Q: The target is the Lipid/polyisoprenoid-binding YceI-like domain-containing protein from Streptomyces.

Target sequence: METNQDRTAAAPGLGRYAIDPGGSTVTFRTRHVFGLLPVSGSFAIRSGTVDITEPLDASSVSAEIDTASFSTGSRQRDAAVRSPRFLDADRHPLITFTADRLDGTNVLGTLTVCGIARPLSLSIAESTSSTGAFTAVATARVDRTAFGVTASPGMAGRRLDMTVRVRCTRP

Starting minibinder: SYMMELVRQIIALLQRRLASGAAEGEEAAGARGFLRYLQRIDAAGKPNEDLKAYMSEEIQESYIAQLEEQERQQ

Predicted complex (target, then binder):
């Protein structure tokens, strides 16, 4: 696994960037059925911005994720997760993440799921820059019960290992 | 019902796997948890909403096939 130095070697240029939804992914892994069944899936980013500042640790992120985009490749499971028992995508169409502080390789922010806001730290694993663009990979572990998503204990996994890959470009 | 038949099949497979020692560590703990869960459903005589959501026909067939393949390889 590469070290945190690889992330910082490609620090982006100052200014505002838009997150490119088509060039970005949010994926996760979890384990269902009492840990017996590994499950992976994805969400789609609807929109987002990143403001890179000097000093870098005051940079900010704002992102919106389409709740209904939850997908694991099982129609019945995906429909259940979108329903009021889980994410209730009709009532809560967006999952949001906002941050205005970095601490080393960590993006210190707030994730809002089902209208419940909780702190979440994203660990930046990779970052590369080019003229007018950058990409980054970040990870986090999310406990769904922190957001009141408590249905189907044992059958639906409690913790999700998230990987976020973003491509950011200047407007 | 078809789902209750599958529940009983999975119970039998889990019991054999635990009794034989083929499941160890975290797999054995998961198998015991799932076995207890399914035994409660069997005692109730009907599936619950969680089982319906997570034991779709496709998932049921895939999971059973995985368990049967594992037994053949023993």
């Amino acid at each position: 696994m590469e070290t945190n130095q690889d992330r910082t070697a490609a620090a982006p240029g100052l200014g505002r960037y838009a997150i490119d939804p088509g060039g970005s992914t949010v994926t996760f892994r979890t384990r269902h059925v009492f840990g017996l069944l590994p499950v992976s899936g994805s969400f789609a980013i609807r929109s987002g911005t990143v403001d890179i500042t000097e000093p870098l640790d005051a940079s900010s992120v704002s992102a919106e994720i389409d709740t209904a985009s939850f997908s694991t490749g099982s129609r019945q499971r995906d429909a259940a997760v979108r329903s009021p028992r889980f994410l209730d995508a009709d009532r809560h169409p967006l999952i949001t993440f906002t941050a205005d502080r970095l601490d080393g390789t960590n993006v210190l922010g707030t994730l809002t799921v089902c209208g419940i806001a909780r702190p979440l730290s994203l660990s930046i694993a990779e970052s590369t820059s080019s003229t007018g663009a950058f990409t980054a990979v970040a990870t986090a572990r999310v406990d769904r019960t922190a957001f009141g998503v408590t249905a189907s204990p044992g059958m639906a996994g409690r913790r999700l290992d998230m990987t976020v890959r973003v491509r950011c470009t200047r407007p | 019902s078809y789902m209750m038949e599958l529940v009983r099949q999975i119970i039998a497979l889990l019991q054999r796997r635990l009794a034989s020692g083929a499941a160890e560590g975290e797999e054995a703990a998961g198998a015991r948890g799932f076995l207890r869960y399914l035994q409660r459903i069997d005692a109730a005589g009907k599936p619950n909403e969680d089982l319906k959501a997570y034991m779709s026909e496709e998932i049921q067939e895939s999971y059973i096939a995985q368990l049967e393949e594992q037994e053949r390889q023993q």

A: Every structure and outcome here comes from computer prediction, not from laboratory measurement.

Q: What happens on changing the binder's tyrosine 37 to arginine?

A: Tyr37, in helix 2, rests against the target's Phe34 and Met155. With arginine, predicted binding is much weaker, so the starting design remains the reference, the best design so far. The variant cannot be placed reliably; a charged side chain probably suits those greasy neighbours less than a ring does.

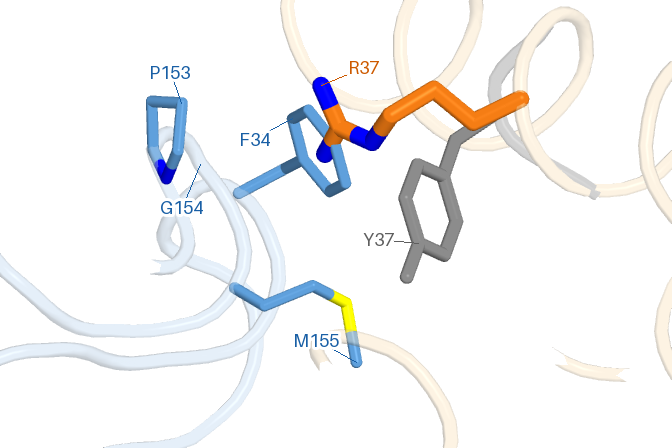
Tyrosine 37 to arginine, overlaid on the earlier pose near target Phe34 and Met155, with the old side chain gray, the new one orange and target residues blue. In every panel, a dashed line is a polar contact in that particular model; the description keeps to bonds found in a majority of the models.

Q: What about phenylalanine 34 to methionine with tyrosine 54 to tryptophan?

A: The binder's Phe34, in helix 2, touches target Val33, Phe34, Leu36 and Met155; Tyr54, in helix 3, meets target His32, Arg77, Phe86 and Ala156. Predicted affinity is essentially unchanged, and neither change is kept. Met34 loses target Met155, while Trp54 picks it up along with Val81 and Ser152, so gains and losses may cancel.

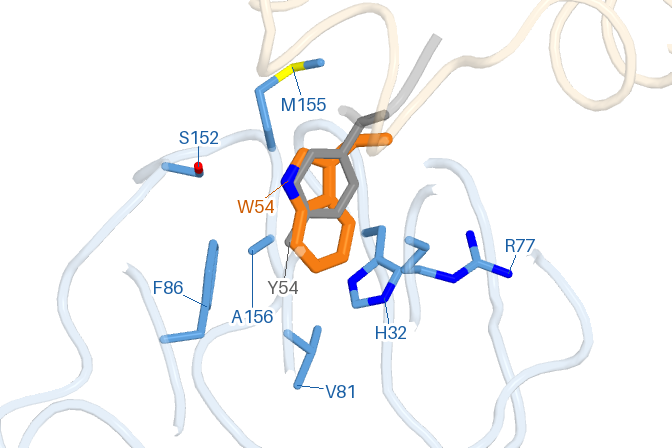
Tyrosine 54 to tryptophan, among target residues including His32, Arg77, Val81 and Phe86.

Q: And alanine 31 to glutamine?

A: Ala31, in helix 2, only grazes target Leu36. Predicted binding is much stronger, and this becomes the reference. Gln31 lies against Leu36, probably because its longer side chain spans the gap, and the binder's Met55 gains contact with target Val33.

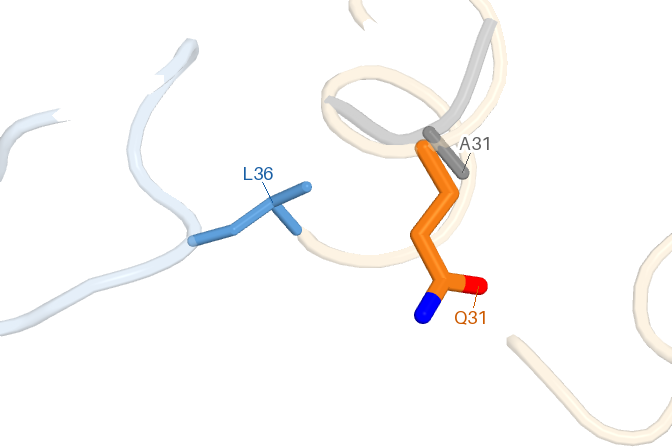
Alanine 31 to glutamine, beside target Leu36.

Q: How does a step combining phenylalanine 34 to leucine and tyrosine 63 to phenylalanine fare?

A: In the reference, binder Phe34 contacts target Val33, Phe34 and Leu36, while Tyr63, in helix 4, brushes target Leu36 and Leu37. Predicted affinity is higher, and both changes carry forward. Leu34 keeps the same partners, Phe63 settles onto target Val33, Leu36 and Leu37, and binder Ile59 reaches Leu37 too. Shedding the hydroxyl may suit this hydrophobic patch, though neither change can be credited alone.

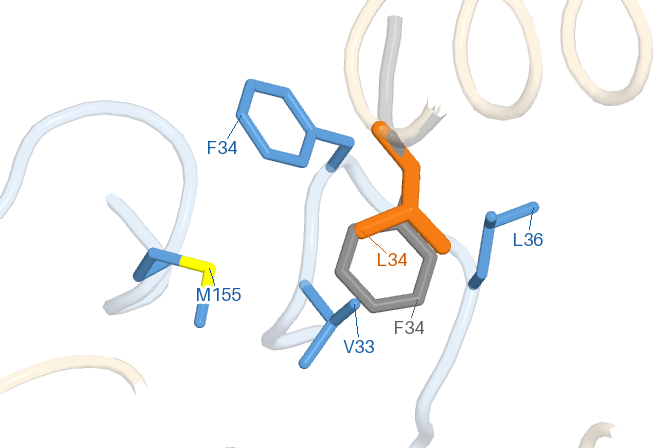
Phenylalanine 34 to leucine, with target Val33, Phe34, Leu36 and Met155.

Q: What of glycine 30 to isoleucine plus glutamine 31 to phenylalanine?

A: Gly30, in helix 2, scarcely reaches target Phe34 and Leu36, and Gln31 leans on that leucine. The pair is predicted to be very harmful and is dropped. Both new residues touch Leu36, but binder Leu34 loses it, and Phe63 loses target Val33 and Leu37. The new side chains may displace existing packing.

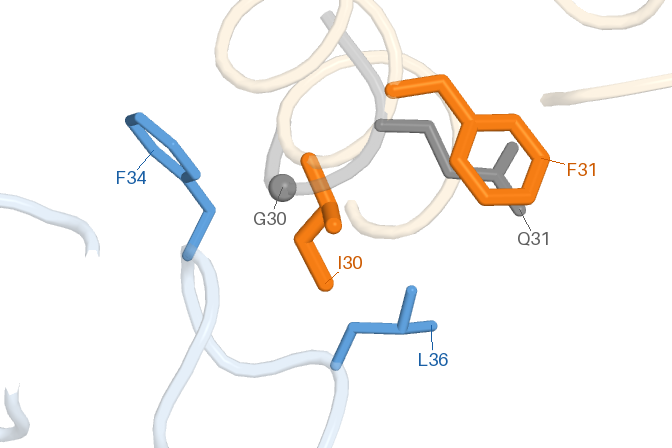
Glycine 30 to isoleucine and glutamine 31 to phenylalanine, near target Phe34 and Leu36.

Q: And leucine 34 to methionine with aspartate 50 to histidine?

A: Leu34 sits against target Val33, Phe34 and Leu36. Asp50, in helix 3, forms a salt bridge with target Arg85 and a hydrogen bond to target Ser152. Predicted binding is far weaker, so the reference stands. There is no trustworthy pose to inspect, but the lost negative charge is a plausible cause.

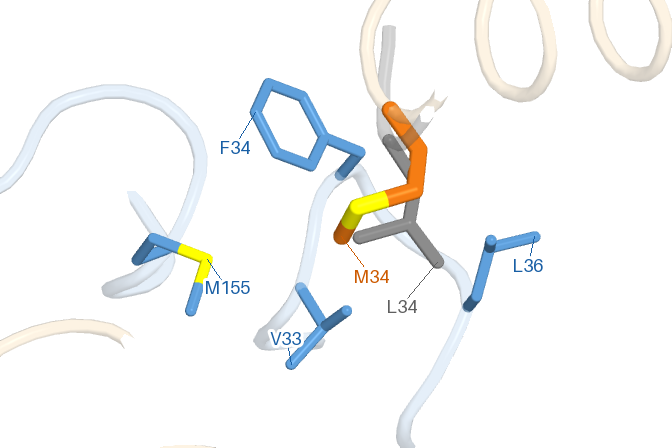
Leucine 34 to methionine, overlaid on the earlier pose with target Val33, Phe34, Leu36 and Met155.

Q: What follows from tyrosine 54 to leucine and methionine 55 to isoleucine?

A: Tyr54 now touches target His32, Arg77, Met155 and Ala156, and the loop residue Met55 touches target Val33 and Met155. Predicted affinity is much lower, and both changes are discarded. No reliable placement emerges. Position 54 may need a ring, or position 55 a flexible, unbranched chain.

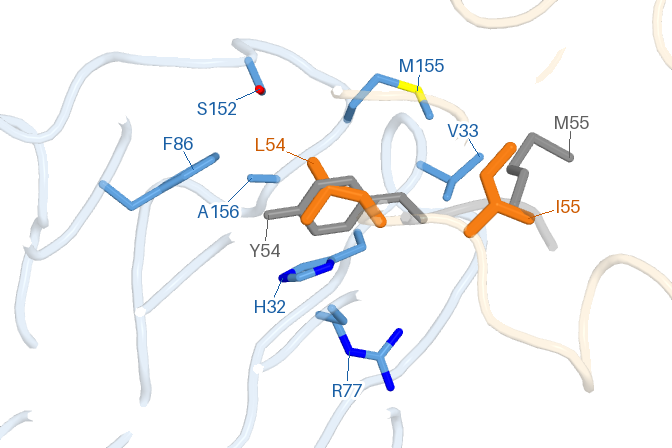
Tyrosine 54 to leucine and methionine 55 to isoleucine, with target residues including His32, Val33, Arg77 and Met155.

Q: How about glycine 30 to methionine with phenylalanine 63 to tryptophan?

A: Gly30 skims target Phe34 and Leu36, while Phe63 covers target Val33, Leu36 and Leu37. This step makes predicted binding much weaker and is not kept. Met30 reaches target Phe34 and Gly35, but neither Trp63 nor binder Ile59 holds Leu37. The larger ring may fit poorly, although its effect is not isolated.

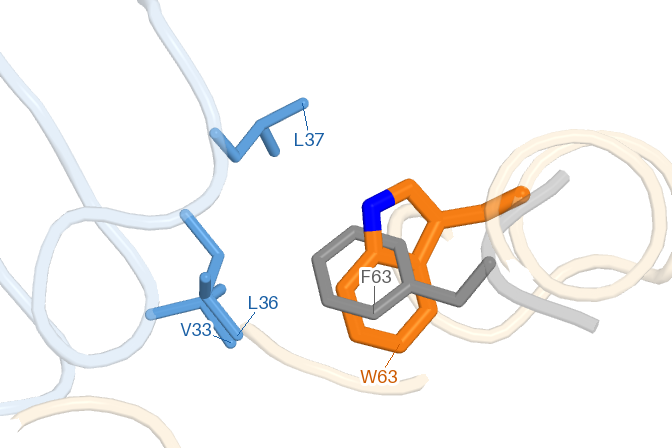
Phenylalanine 63 to tryptophan, beside target Val33, Leu36 and Leu37.

Q: What does aspartate 50 to histidine do alone?

A: Asp50 pairs with target Arg85 and hydrogen bonds to target Ser152. Predicted affinity is far lower than the reference's. His50 retains the hydrogen bond but not the salt bridge, suggesting that the charge pair matters. This change could account for the earlier result with Met34.

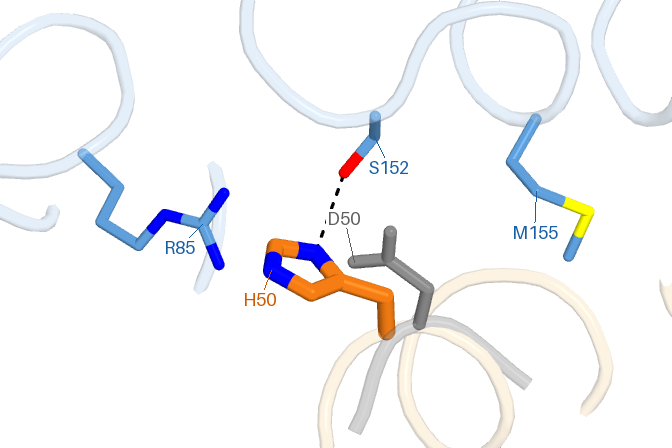
Aspartate 50 to histidine, with target Arg85, Ser152 and Met155.

Q: And aspartate 50 to tyrosine?

A: The same links to target Arg85 and Ser152 are involved. Tyrosine is also predicted to be very harmful, so Asp50 stays. Tyr50 hydrogen bonds to Arg85 and touches target Phe86, Ala151 and Ser152, but broader contact apparently cannot replace the salt bridge.

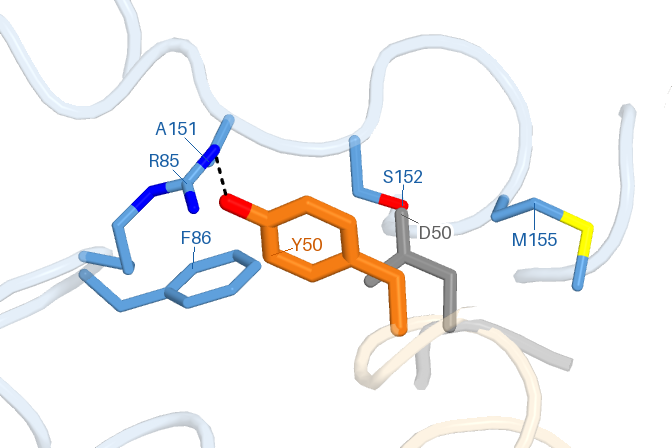
Aspartate 50 to tyrosine, among target Arg85, Phe86, Ala151, Ser152 and Met155.

Q: What comes of leucine 51 to tryptophan with alanine 53 to glutamine?

A: Both lie in helix 3, Leu51 lightly touching target Met155 and Ala53 just reaching target Gln76, Arg77 and Ala80. Predicted binding is much weaker, and neither is retained. Trp51 presses on Met155, but binder Met55 loses that contact and Phe63 loses target Leu37. Added bulk at either site may disturb the fit.

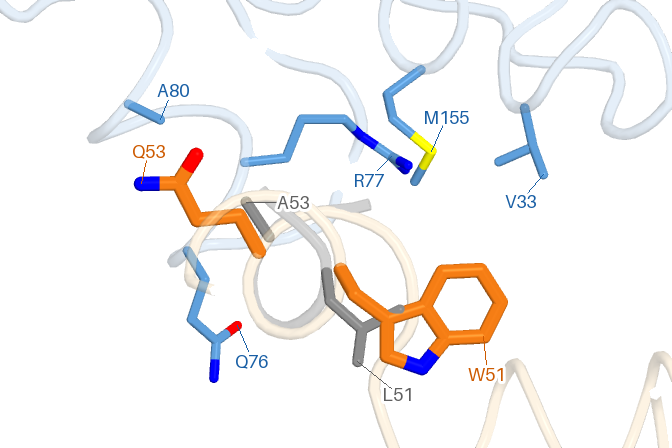
Leucine 51 to tryptophan and alanine 53 to glutamine, with target Val33, Gln76, Arg77, Ala80 and Met155.

Q: And alanine 53 to glutamine by itself?

A: Ala53 has only those glancing contacts with target Gln76, Arg77 and Ala80. Again predicted affinity is much lower, leaving the reference in place. Gln53 merely brushes Gln76, while Tyr54 loses target Arg77 and Phe63 loses target Leu37. A small residue seems to fit better here, and Trp51's own effect remains unknown.

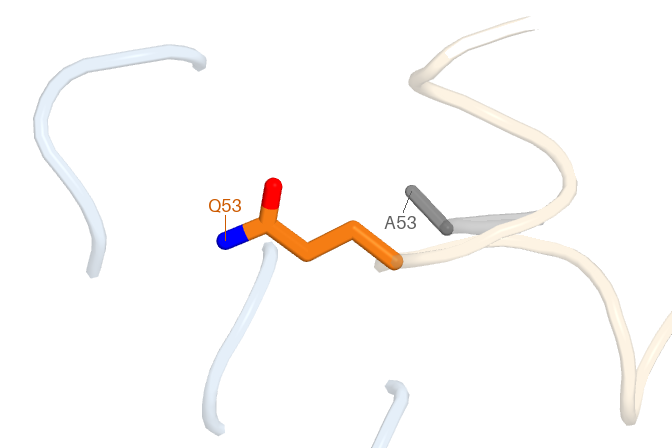
Alanine 53 to glutamine, with the old binder overlaid on the new pose.

Q: How does isoleucine 59 to phenylalanine compare?

A: Ile59, in helix 4, rests on target Leu37. Predicted binding is weaker, so isoleucine stays. Phe59 still touches Leu37, but Phe63 loses target Val33, Leu36 and Leu37, as though the new ring crowds its neighbour one helical turn away.

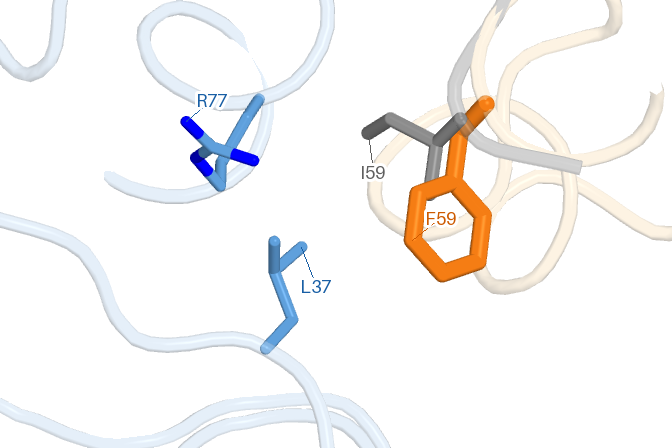
Isoleucine 59 to phenylalanine, near target Leu37 and Arg77.

Q: What about aspartate 50 to glutamate with phenylalanine 63 to isoleucine?

A: Asp50 engages target Arg85 and Ser152, and Phe63 lies across target Val33, Leu36 and Leu37. The step is predicted to be harmful and is set aside. Glu50 keeps the charge and the Ser152 hydrogen bond yet loses the salt bridge, perhaps through its extra length. Ile63 hardly reaches the hydrophobic patch, so either change could be responsible.

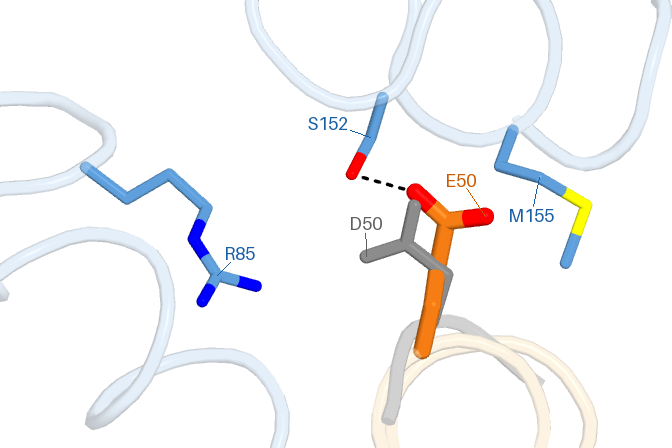
Aspartate 50 to glutamate, beside target Arg85, Ser152 and Met155.

Q: And aspartate 50 to glutamate with methionine 55 to valine?

A: Asp50 has the same partners, and Met55 contacts target Val33 and Met155. Predicted affinity is far lower, and the reference holds. The salt bridge disappears again, Val55 misses Val33, and the binder shifts, losing contacts at Tyr54, Ile59 and Phe63. Methionine's reach may help seat the binder, but this step cannot separate the two effects.

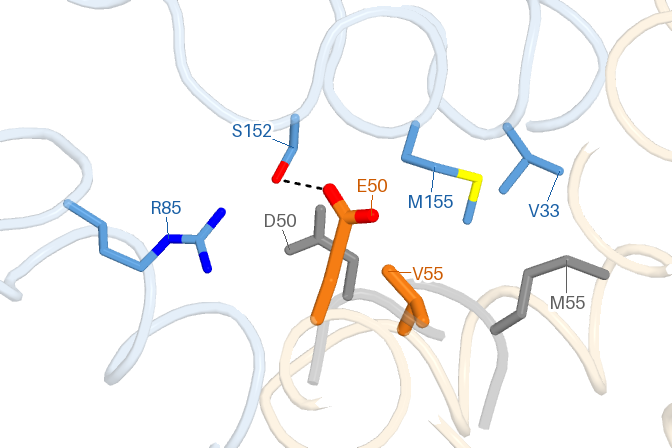
Aspartate 50 to glutamate and methionine 55 to valine, with target Val33, Arg85, Ser152 and Met155.

Q: What happens with glycine 30 to arginine and tyrosine 54 to phenylalanine?

A: Gly30 has faint contact with target Phe34 and Leu36; Tyr54 meets target His32, Arg77, Met155 and Ala156. Predicted binding is stronger, making this the reference. Arg30 lies along target Phe34, Gly35 and Leu36, despite the like charge of target Arg31 nearby. Phe54 adds target Val81 and Phe86, perhaps fitting more snugly without the hydroxyl. Either change, or both, may supply the gain.

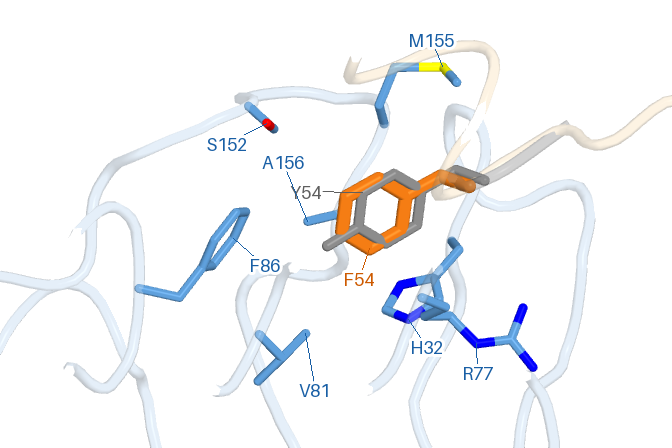
Tyrosine 54 to phenylalanine, among target residues including His32, Arg77, Val81 and Phe86.

Q: Which design ranks best overall?

A: This latest reference, whose predicted binding is much stronger than the start's and whose interface is modelled with confidence. It carries Arg30, Gln31, Leu34, Phe54 and Phe63.

Its sequence: SYMMELVRQIIALLQRRLASGAAEGEEAARQRGLLRYLQRIDAAGKPNEDLKAFMSEEIQESFIAQLEEQERQQ

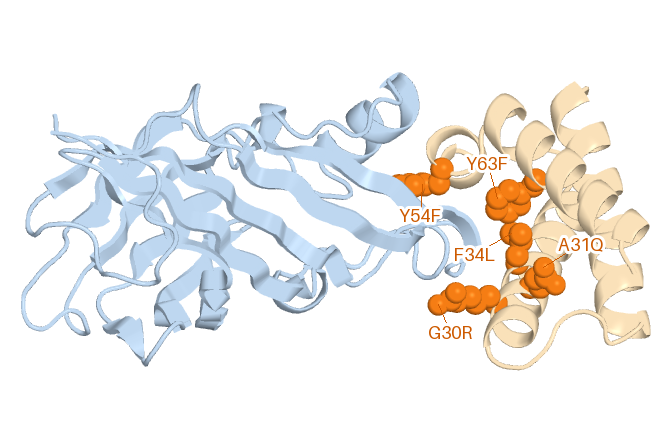
The whole final complex, with the target pale blue, the binder pale orange and side chains that differ from the start as orange spheres.

Q: So what does this target want from a binder?

A: The predictions favor covering the target's hydrophobic Val33, Phe34, Leu36 and Leu37 with the binder's Leu34, Tyr37, Met55, Ile59 and Phe63, edged by the long side chains of Gln31 and Arg30. They also favor an aromatic ring at binder position 54, against target His32, Arg77 and Phe86, and a short acidic Asp50 linking target Arg85 and Ser152.

On the binder, they disfavor replacing Asp50, or placing arginine at 37, glutamine at 53 or phenylalanine at 59. Less certainly, since these changes come only in pairs, they disfavor phenylalanine at 31, branched residues at 55, and tryptophan or isoleucine at 63. Extra bulk appears useful only where the salt bridge and most of the existing packing survive.